The target is a bacterial glycosyl transferase family 1 domain-containing protein.

Target sequence: MLVMPYKETQESSSAAVRYAISTNKPVVCTPISIFNDVCDIVHFSKDTSVQSIAQKIDELLENPKLLTAKDSTQREWIEVHDYREVSKRLQNIILNTQS

Starting minibinder sequence: NRLIARAEEKGRAARLAARRHGLTATAYPFIEDPDDVEAADFVFSISRSPADAAPPPEETPDRRVVEIIFDKNGNVVEVIN

All structures and binding outcomes here were computed, and none was measured in an assay.

Step 1 applied R12Q, L16N, E32D and P57E to the starting binder, our initial reference. The reference was predicted to remain the better binder. On binder helix 1, Q12 still lay against target V50, while positions 16 and 32 stayed marginal. Replacing the binder's loop residue P57 removed its packing on target Y19, and binder Y28 lost that ring too. Glutamate may be a poor substitute for proline against an aromatic face, though its effect was not isolated.

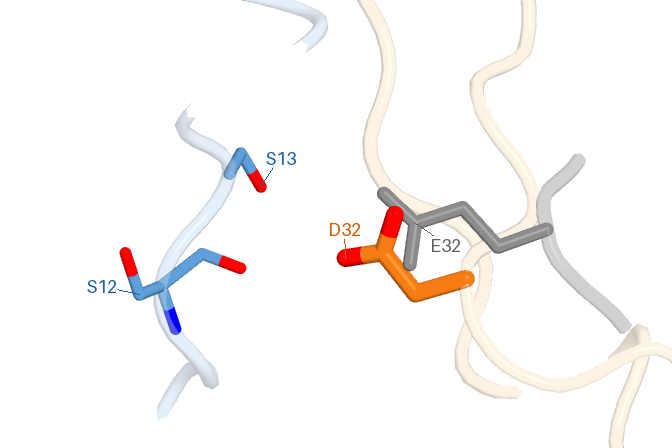
Binder mutation E32D beside target S12 and S13, with the old side chain gray, the new one orange and target residues blue. Dashes in these pictures mark polar contacts in a single prediction; a bond that most other predictions lack is treated as absent in the text.

In step 2, the A13M, L23E, I46L variant was expected to bind less avidly than the reference. Binder A13, on helix 1, had nestled against target V50, I53 and A54; methionine reached target P5 but gave up target A54. Binder L46 kept its strand pairing and added packing on target V3. In the binder loop, E23 only grazed target L61, so losing a leucine-to-leucine contact may have contributed.

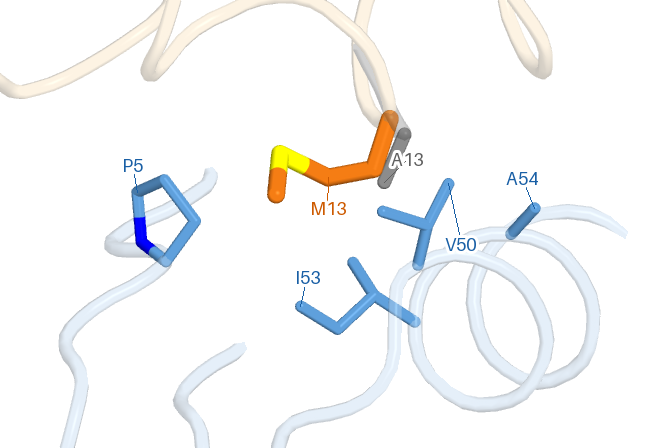
A13M with target P5, V50, I53 and A54.

Step 3 modeled A13K, L23Q and R63E, which appeared to impair binding severely. No reliable bound arrangement emerged, so only the old contacts could guide interpretation. Binder A13 and L23 had both faced hydrophobic target side chains, where a charge or an amide would probably be costly to bury. Binder R63 had merely brushed target A15.

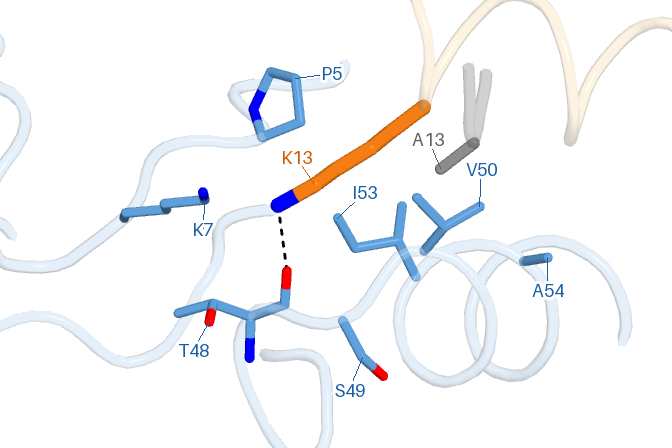
A13K with target residues including P5, V50, I53 and A54.

With R12Y, A13F and F30M in place for step 4, the prediction was for weaker binding. Binder Y12 retained target V50, and F13 spread across target V3, P5, V50, I53 and I57. However, binder positions 13 and 17 both lost target A54, and M30 on strand 1 kept target A16 but lost A15 and Y19. A bulky ring at position 13 may have reached farther while keeping the helix from seating closely.

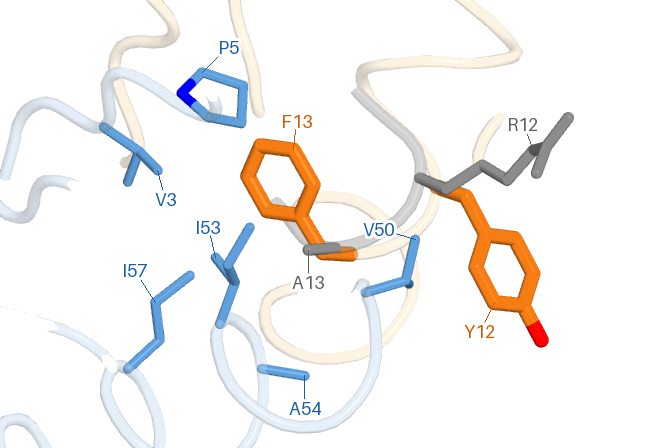
A13F and R12Y with target V3, P5, V50, I53, A54 and I57.

Step 5 introduced R12E, A13L, F44L and P55K, leaving the reference the better predicted binder by far. The variant could not be placed with confidence. In the reference, binder R12 and A13 met target V50, F44 on strand 2 paired its backbone with target V3 and covered target P5, and the P55 backbone hydrogen-bonded to target Y19. With helix, strand and loop altered together, no single cause could be assigned.

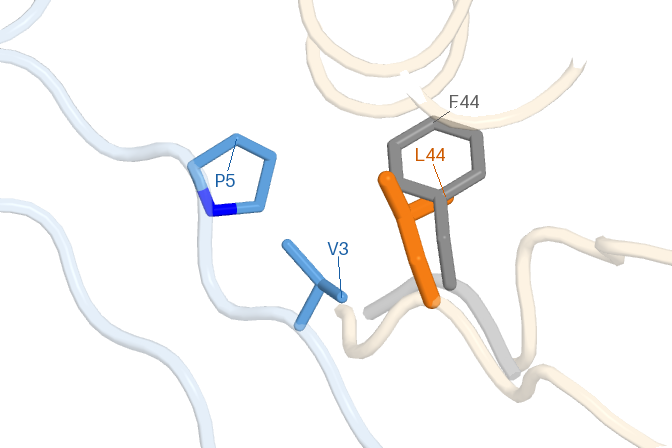
F44L with target V3 and P5.

The K10H, S45E, V66I variant of step 6 was predicted to bind about as well as the reference, and was not carried forward. Binder E45, on strand 2, turned a glancing contact into packing on target L2 and a salt bridge with target K25. Binder H10 stayed peripheral and I66 made no lasting contact. Packing of binder H21 on target D58 and of binder A54 on target L2 disappeared, perhaps offsetting the new bridge.

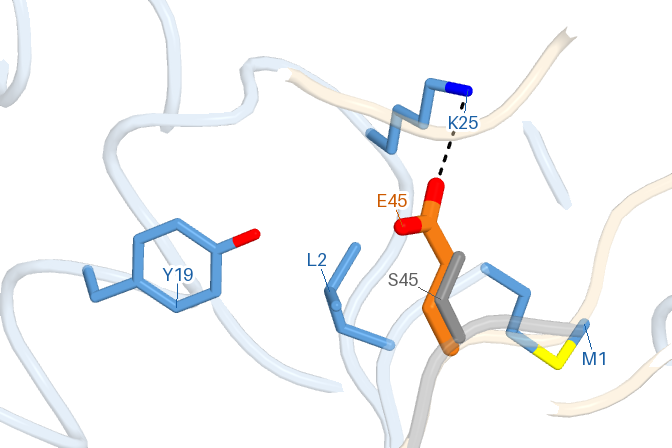
S45E with target M1, L2, Y19 and K25.

Modeled in step 7 were A13I, F42I and S45L, which appeared to weaken binding greatly. No trustworthy complex was obtained. Binder F42 had hydrogen-bonded to target Y6 through its backbone, and S45 had hardly engaged the target. Branched isoleucine may have crowded the space that binder A13 occupied, although the strand 2 mutations could also have been responsible.

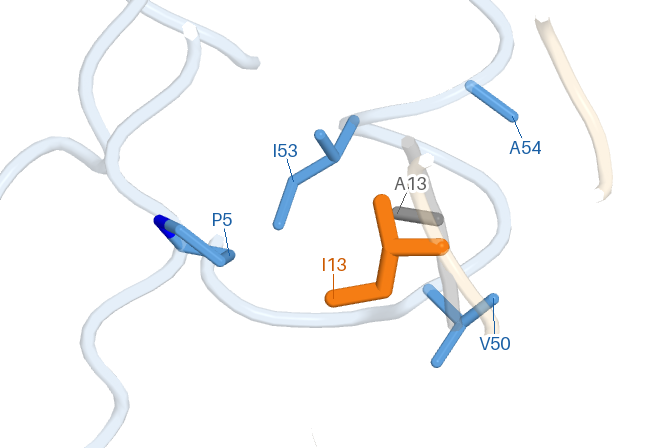
A13I with target P5, V50, I53 and A54.

With F30Y, V43M, F44V and S45Y in step 8, the binder was computed to bind much worse, and its position on the target was uncertain. Binder V43 had fitted among target L2, M4, A16 and Y19, with binder F30 on the same patch and F44 over target P5. Reshaping consecutive side chains on strand 2 may have disrupted its pairing with the target strand.

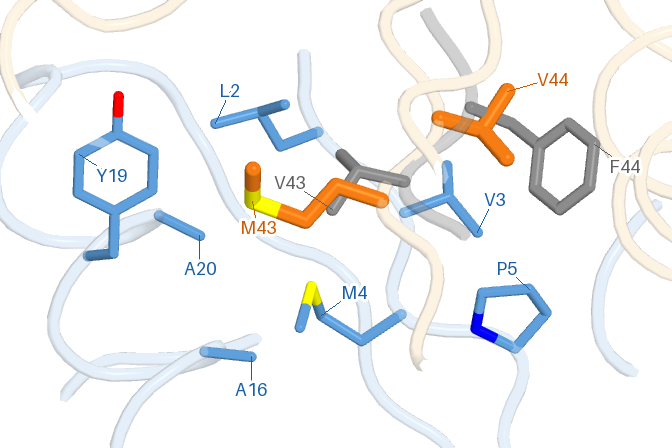
V43M and F44V with target L2, V3, M4, P5, A16, Y19 and A20.

When step 9 made A13L, L16A and R63I, the reference was predicted to be the stronger binder. In a binder loop, I63 gained packing on target A15. But L13 lost target A54, A16 lost its faint contact, and binder R12 and I46 came away from target V50 and I57, respectively. The pattern suggested that extra bulk at position 13 disturbed the surrounding fit.

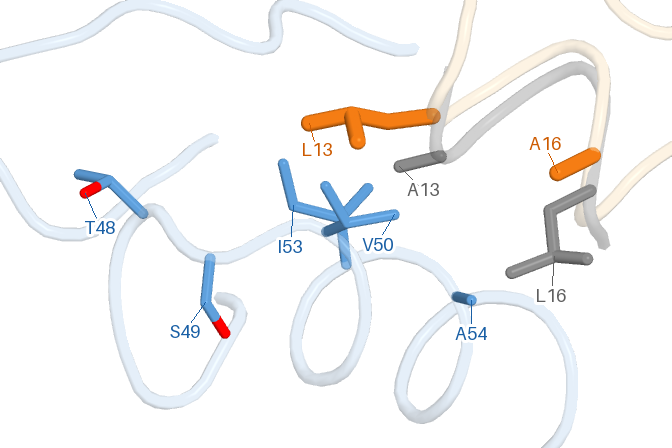
A13L and L16A with target T48, S49, V50, I53 and A54.

The R20M, I46T, P56D variant of step 10 was expected to bind far less avidly than the reference. It yielded no dependable bound structure. Methionine could not reproduce the salt bridge from binder R20, on helix 1, to target D58, and threonine offered less hydrophobic surface than binder I46 had presented to target I57. Either might have mattered, while binder P56 had only skimmed target Y19.

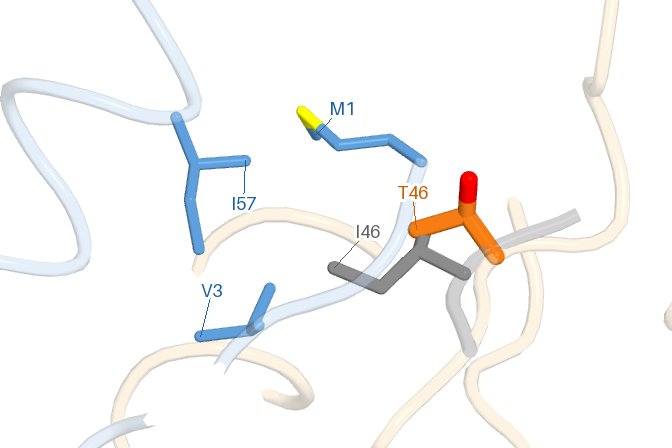
I46T with target M1, V3 and I57.

Step 11 modeled D41E, S45A, P55A and P56L, and these appeared to impair binding. Binder loop residue D41 had hydrogen-bonded to target Q10. The longer glutamate kept target Y6 and reached S13, but lost that bond and approached target E11, a likely source of repulsion. Binder A55 lost the backbone bond to target Y19, while A45 and L56 stayed marginal. New backbone bonds from binder D52 and A53 to target K25 evidently did not compensate.

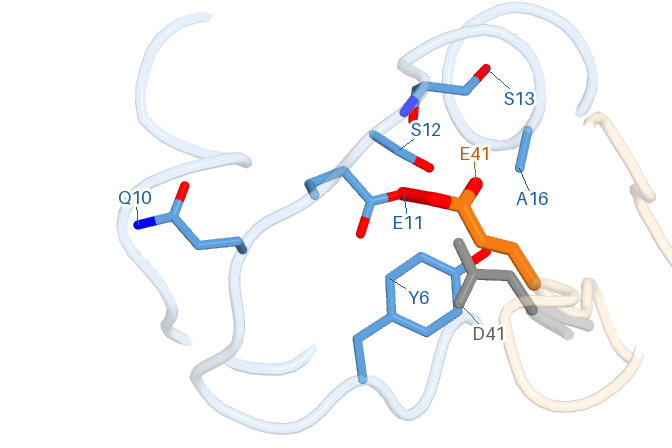
D41E with target Y6, Q10, E11, S12, S13 and A16.

With V43M, A54Q and P55A in step 12, predicted binding was worse. Binder M43 reached target A20 and kept L2 and Y19, but left M4 and A16, suggesting that compact valine suited this hollow better. Binder Q54 retained only target T23. This time binder A55 preserved the backbone bond to target Y19, so that bond did not require proline.

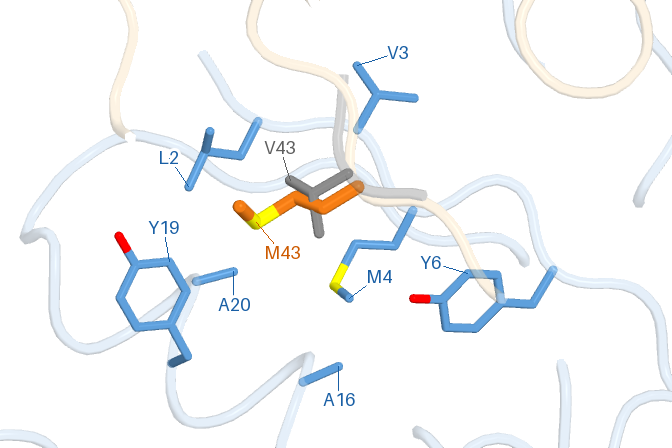
V43M with target residues including L2, M4, A16, Y19 and A20.

Step 13 introduced A25M, D41P and A54P, and the reference was predicted to be outperformed. Binder P41 kept target Y6 and exchanged the hydrogen bond to target Q10 for packing on S12. Binder P54 held target L2 and T23 but not K25, and M25 on strand 1 had no stable contact. On helix 1, binder K10 gained a salt bridge with target E11, and A14 met target V3. The prolines may have stiffened their loops, and removing an acid near target E11 may have helped. All three mutations entered the new reference.

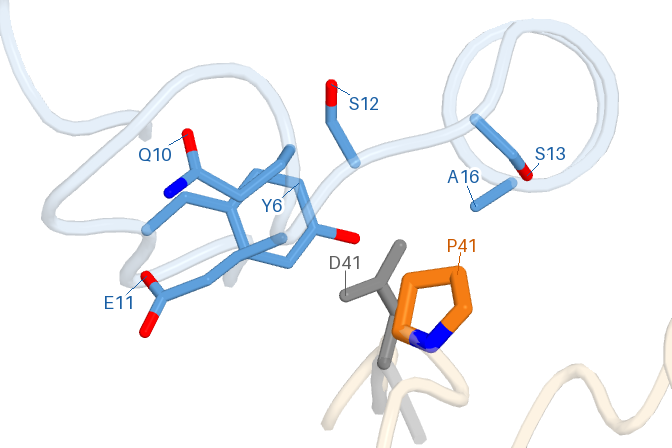
D41P with target Y6, Q10, E11, S12, S13 and A16.

In step 14, the A13L, P56F, P57M variant was expected to bind much less avidly than this reference. The binder moved on the target, and L13 retained only target V50. Binder M57 lost target Y19, which F56 scarcely reached, and the bridge from binder K10 to target E11 broke. Crowding at position 13 again offered a possible explanation, alongside the loss of proline packing.

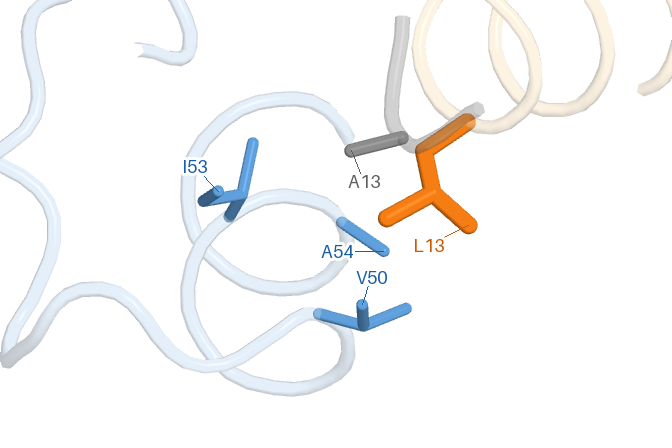
A13L with target V50, I53 and A54.

Modeled in step 15 were A13E, P41V and I46L, which appeared to damage binding heavily. The new contacts could not be read reliably. Glutamate put a charge where binder A13 had faced a hydrophobic patch, and valine removed the loop proline beside target Y6 and S12. I46L had been compatible with strand pairing in step 2, making it a less obvious suspect.

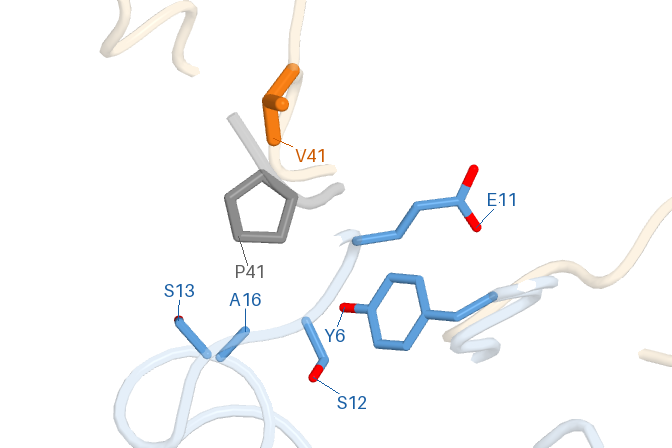
P41V laid onto the earlier design's pose, with target Y6, E11, S12, S13 and A16.

With I4V, E38D, K72R and N75D in step 16, the binder was predicted to bind better, and this variant became the reference. Neither binder position 4 on helix 1 nor the three loop positions made persistent target contact, before or after. Binder H21 lost its packing on target D58. The contacts did not explain the gain.

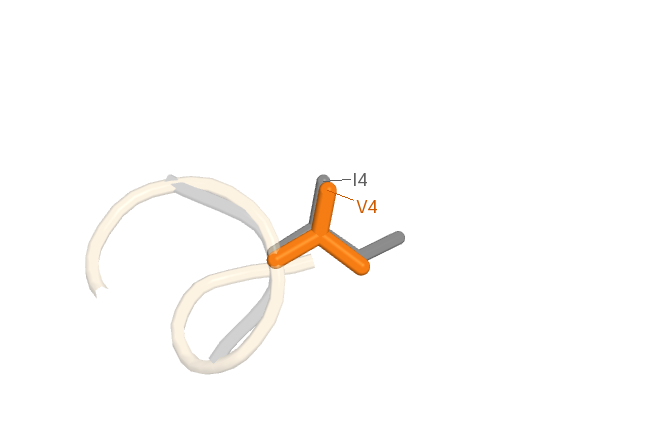
I4V, with no target residue near enough to be drawn.

When step 17 made A13I, Y28F and F30M, the reference remained by far the better binder in the prediction. The binder shifted, with I13 losing target I53, and both F28 and M30 on strand 1 losing target Y19. Binder K10, R12 and P41 also parted from target E11, V50 and S12, respectively. A wedge at the helix combined with thinner coverage of the target tyrosine could account for such widespread losses.

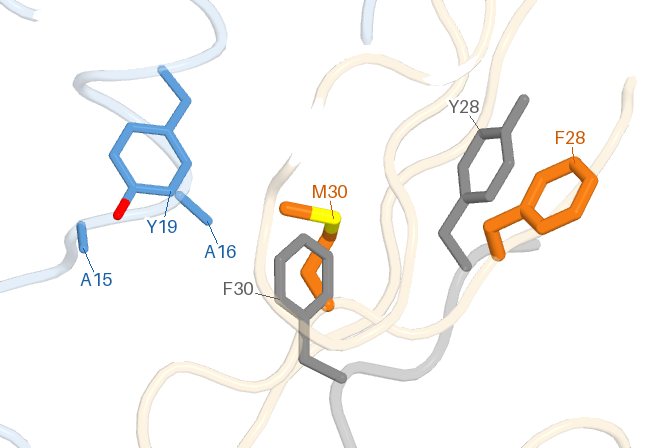
F30M and Y28F with target A15, A16 and Y19.

The Y28E, P41E, F42W, F44K variant of step 18 was expected to bind far less avidly than the reference. No convincing placement was found. Charged side chains replaced the rings that binder Y28 and F44 had laid against target Y19 and P5, probably sacrificing hydrophobic packing. Binder E41 also returned an acid to the loop near target E11, and W42 added bulk where the backbone had bonded to target Y6.

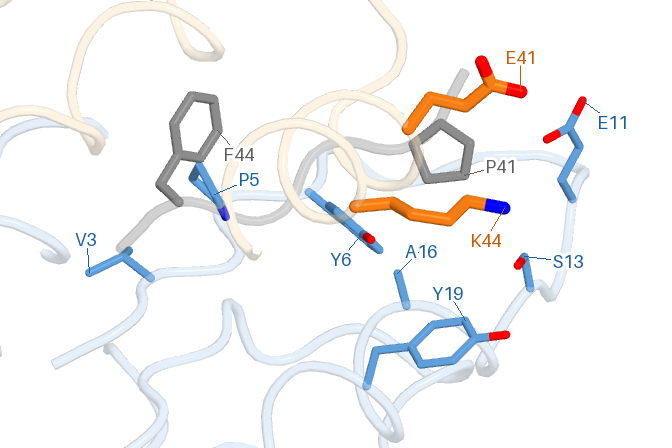
P41E and F44K with target residues including V3, P5, Y6 and E11.

Step 19 modeled F30M, D62G and R63M, which appeared to enhance binding and were kept. Binder M30 lost target Y19 but held both A15 and A16, whereas in steps 4 and 17 it had held only A16. Binder loop residues G62 and M63 had no sustained target contact, so the contacts gave no clear reason for the gain. F30M had thus appeared in both weaker and stronger predicted binders, a reminder that a group's outcome need not describe each member.

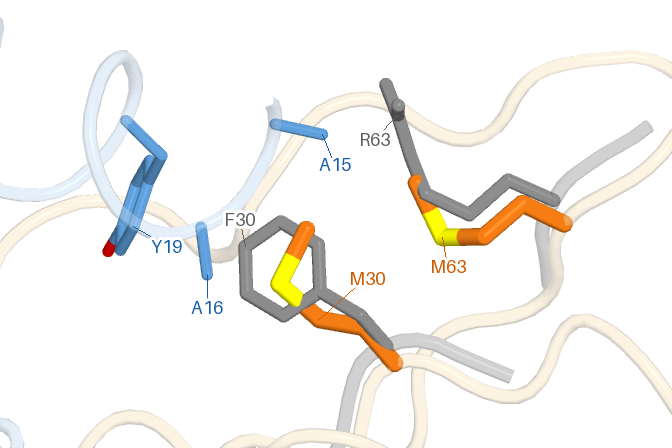
F30M and R63M with target A15, A16 and Y19.

The step 19 variant was the best design overall, with a confidently modeled interface and far better predicted binding than the start. It carried A25M, D41P and A54P from step 13; I4V, E38D, K72R and N75D from step 16; and F30M, D62G and R63M.

Final sequence: NRLVARAEEKGRAARLAARRHGLTMTAYPMIEDPDDVDAAPFVFSISRSPADAPPPPEETPGMRVVEIIFDRNGDVVEVIN

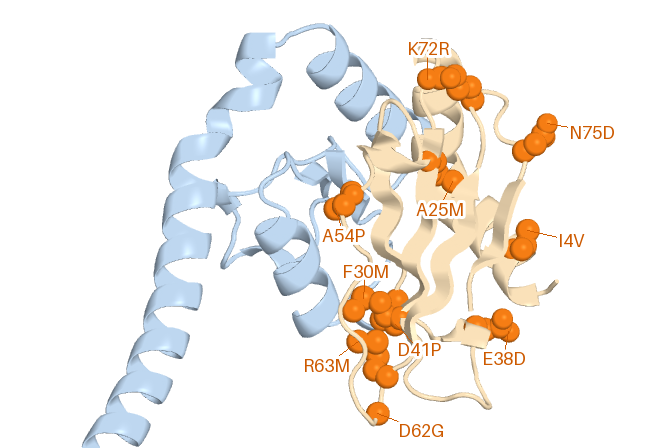
The whole final complex, with the target pale blue, the binder pale orange and side chains that differ from the start as orange spheres.

The predictions favored a binder with small side chains where helix 1 met target V50, I53, A54 and I57, namely A13 and A17. Every variant with a larger or charged residue at position 13 fared worse, although each carried other mutations too. Around those alanines, the favored binder offered positive K10 and R20 to target E11 and D58, a hydrogen bond from H21 to target D58, and hydrophobic L23 to target L61.

On binder strand 2, the predictions favored backbone bonds from F42, F44 and I46 to target Y6, V3 and M1, with compact valine at 43, an aromatic ring at 44 and a hydrophobic side chain at 46. Target Y19 was served by binder Y28, V43, P57 and the backbone of P55, while phenylalanine or methionine at binder position 30 could cover target A15 and A16. Prolines at binder positions 41 and 54 accompanied a predicted gain. Since no mutation was tested alone, the cautions remain inferences: avoid bulk at binder position 13, acids at position 41 near target E11, charged or polar replacements at 23, 44 and 46, and stripping the packing of Y28 and P57 from target Y19.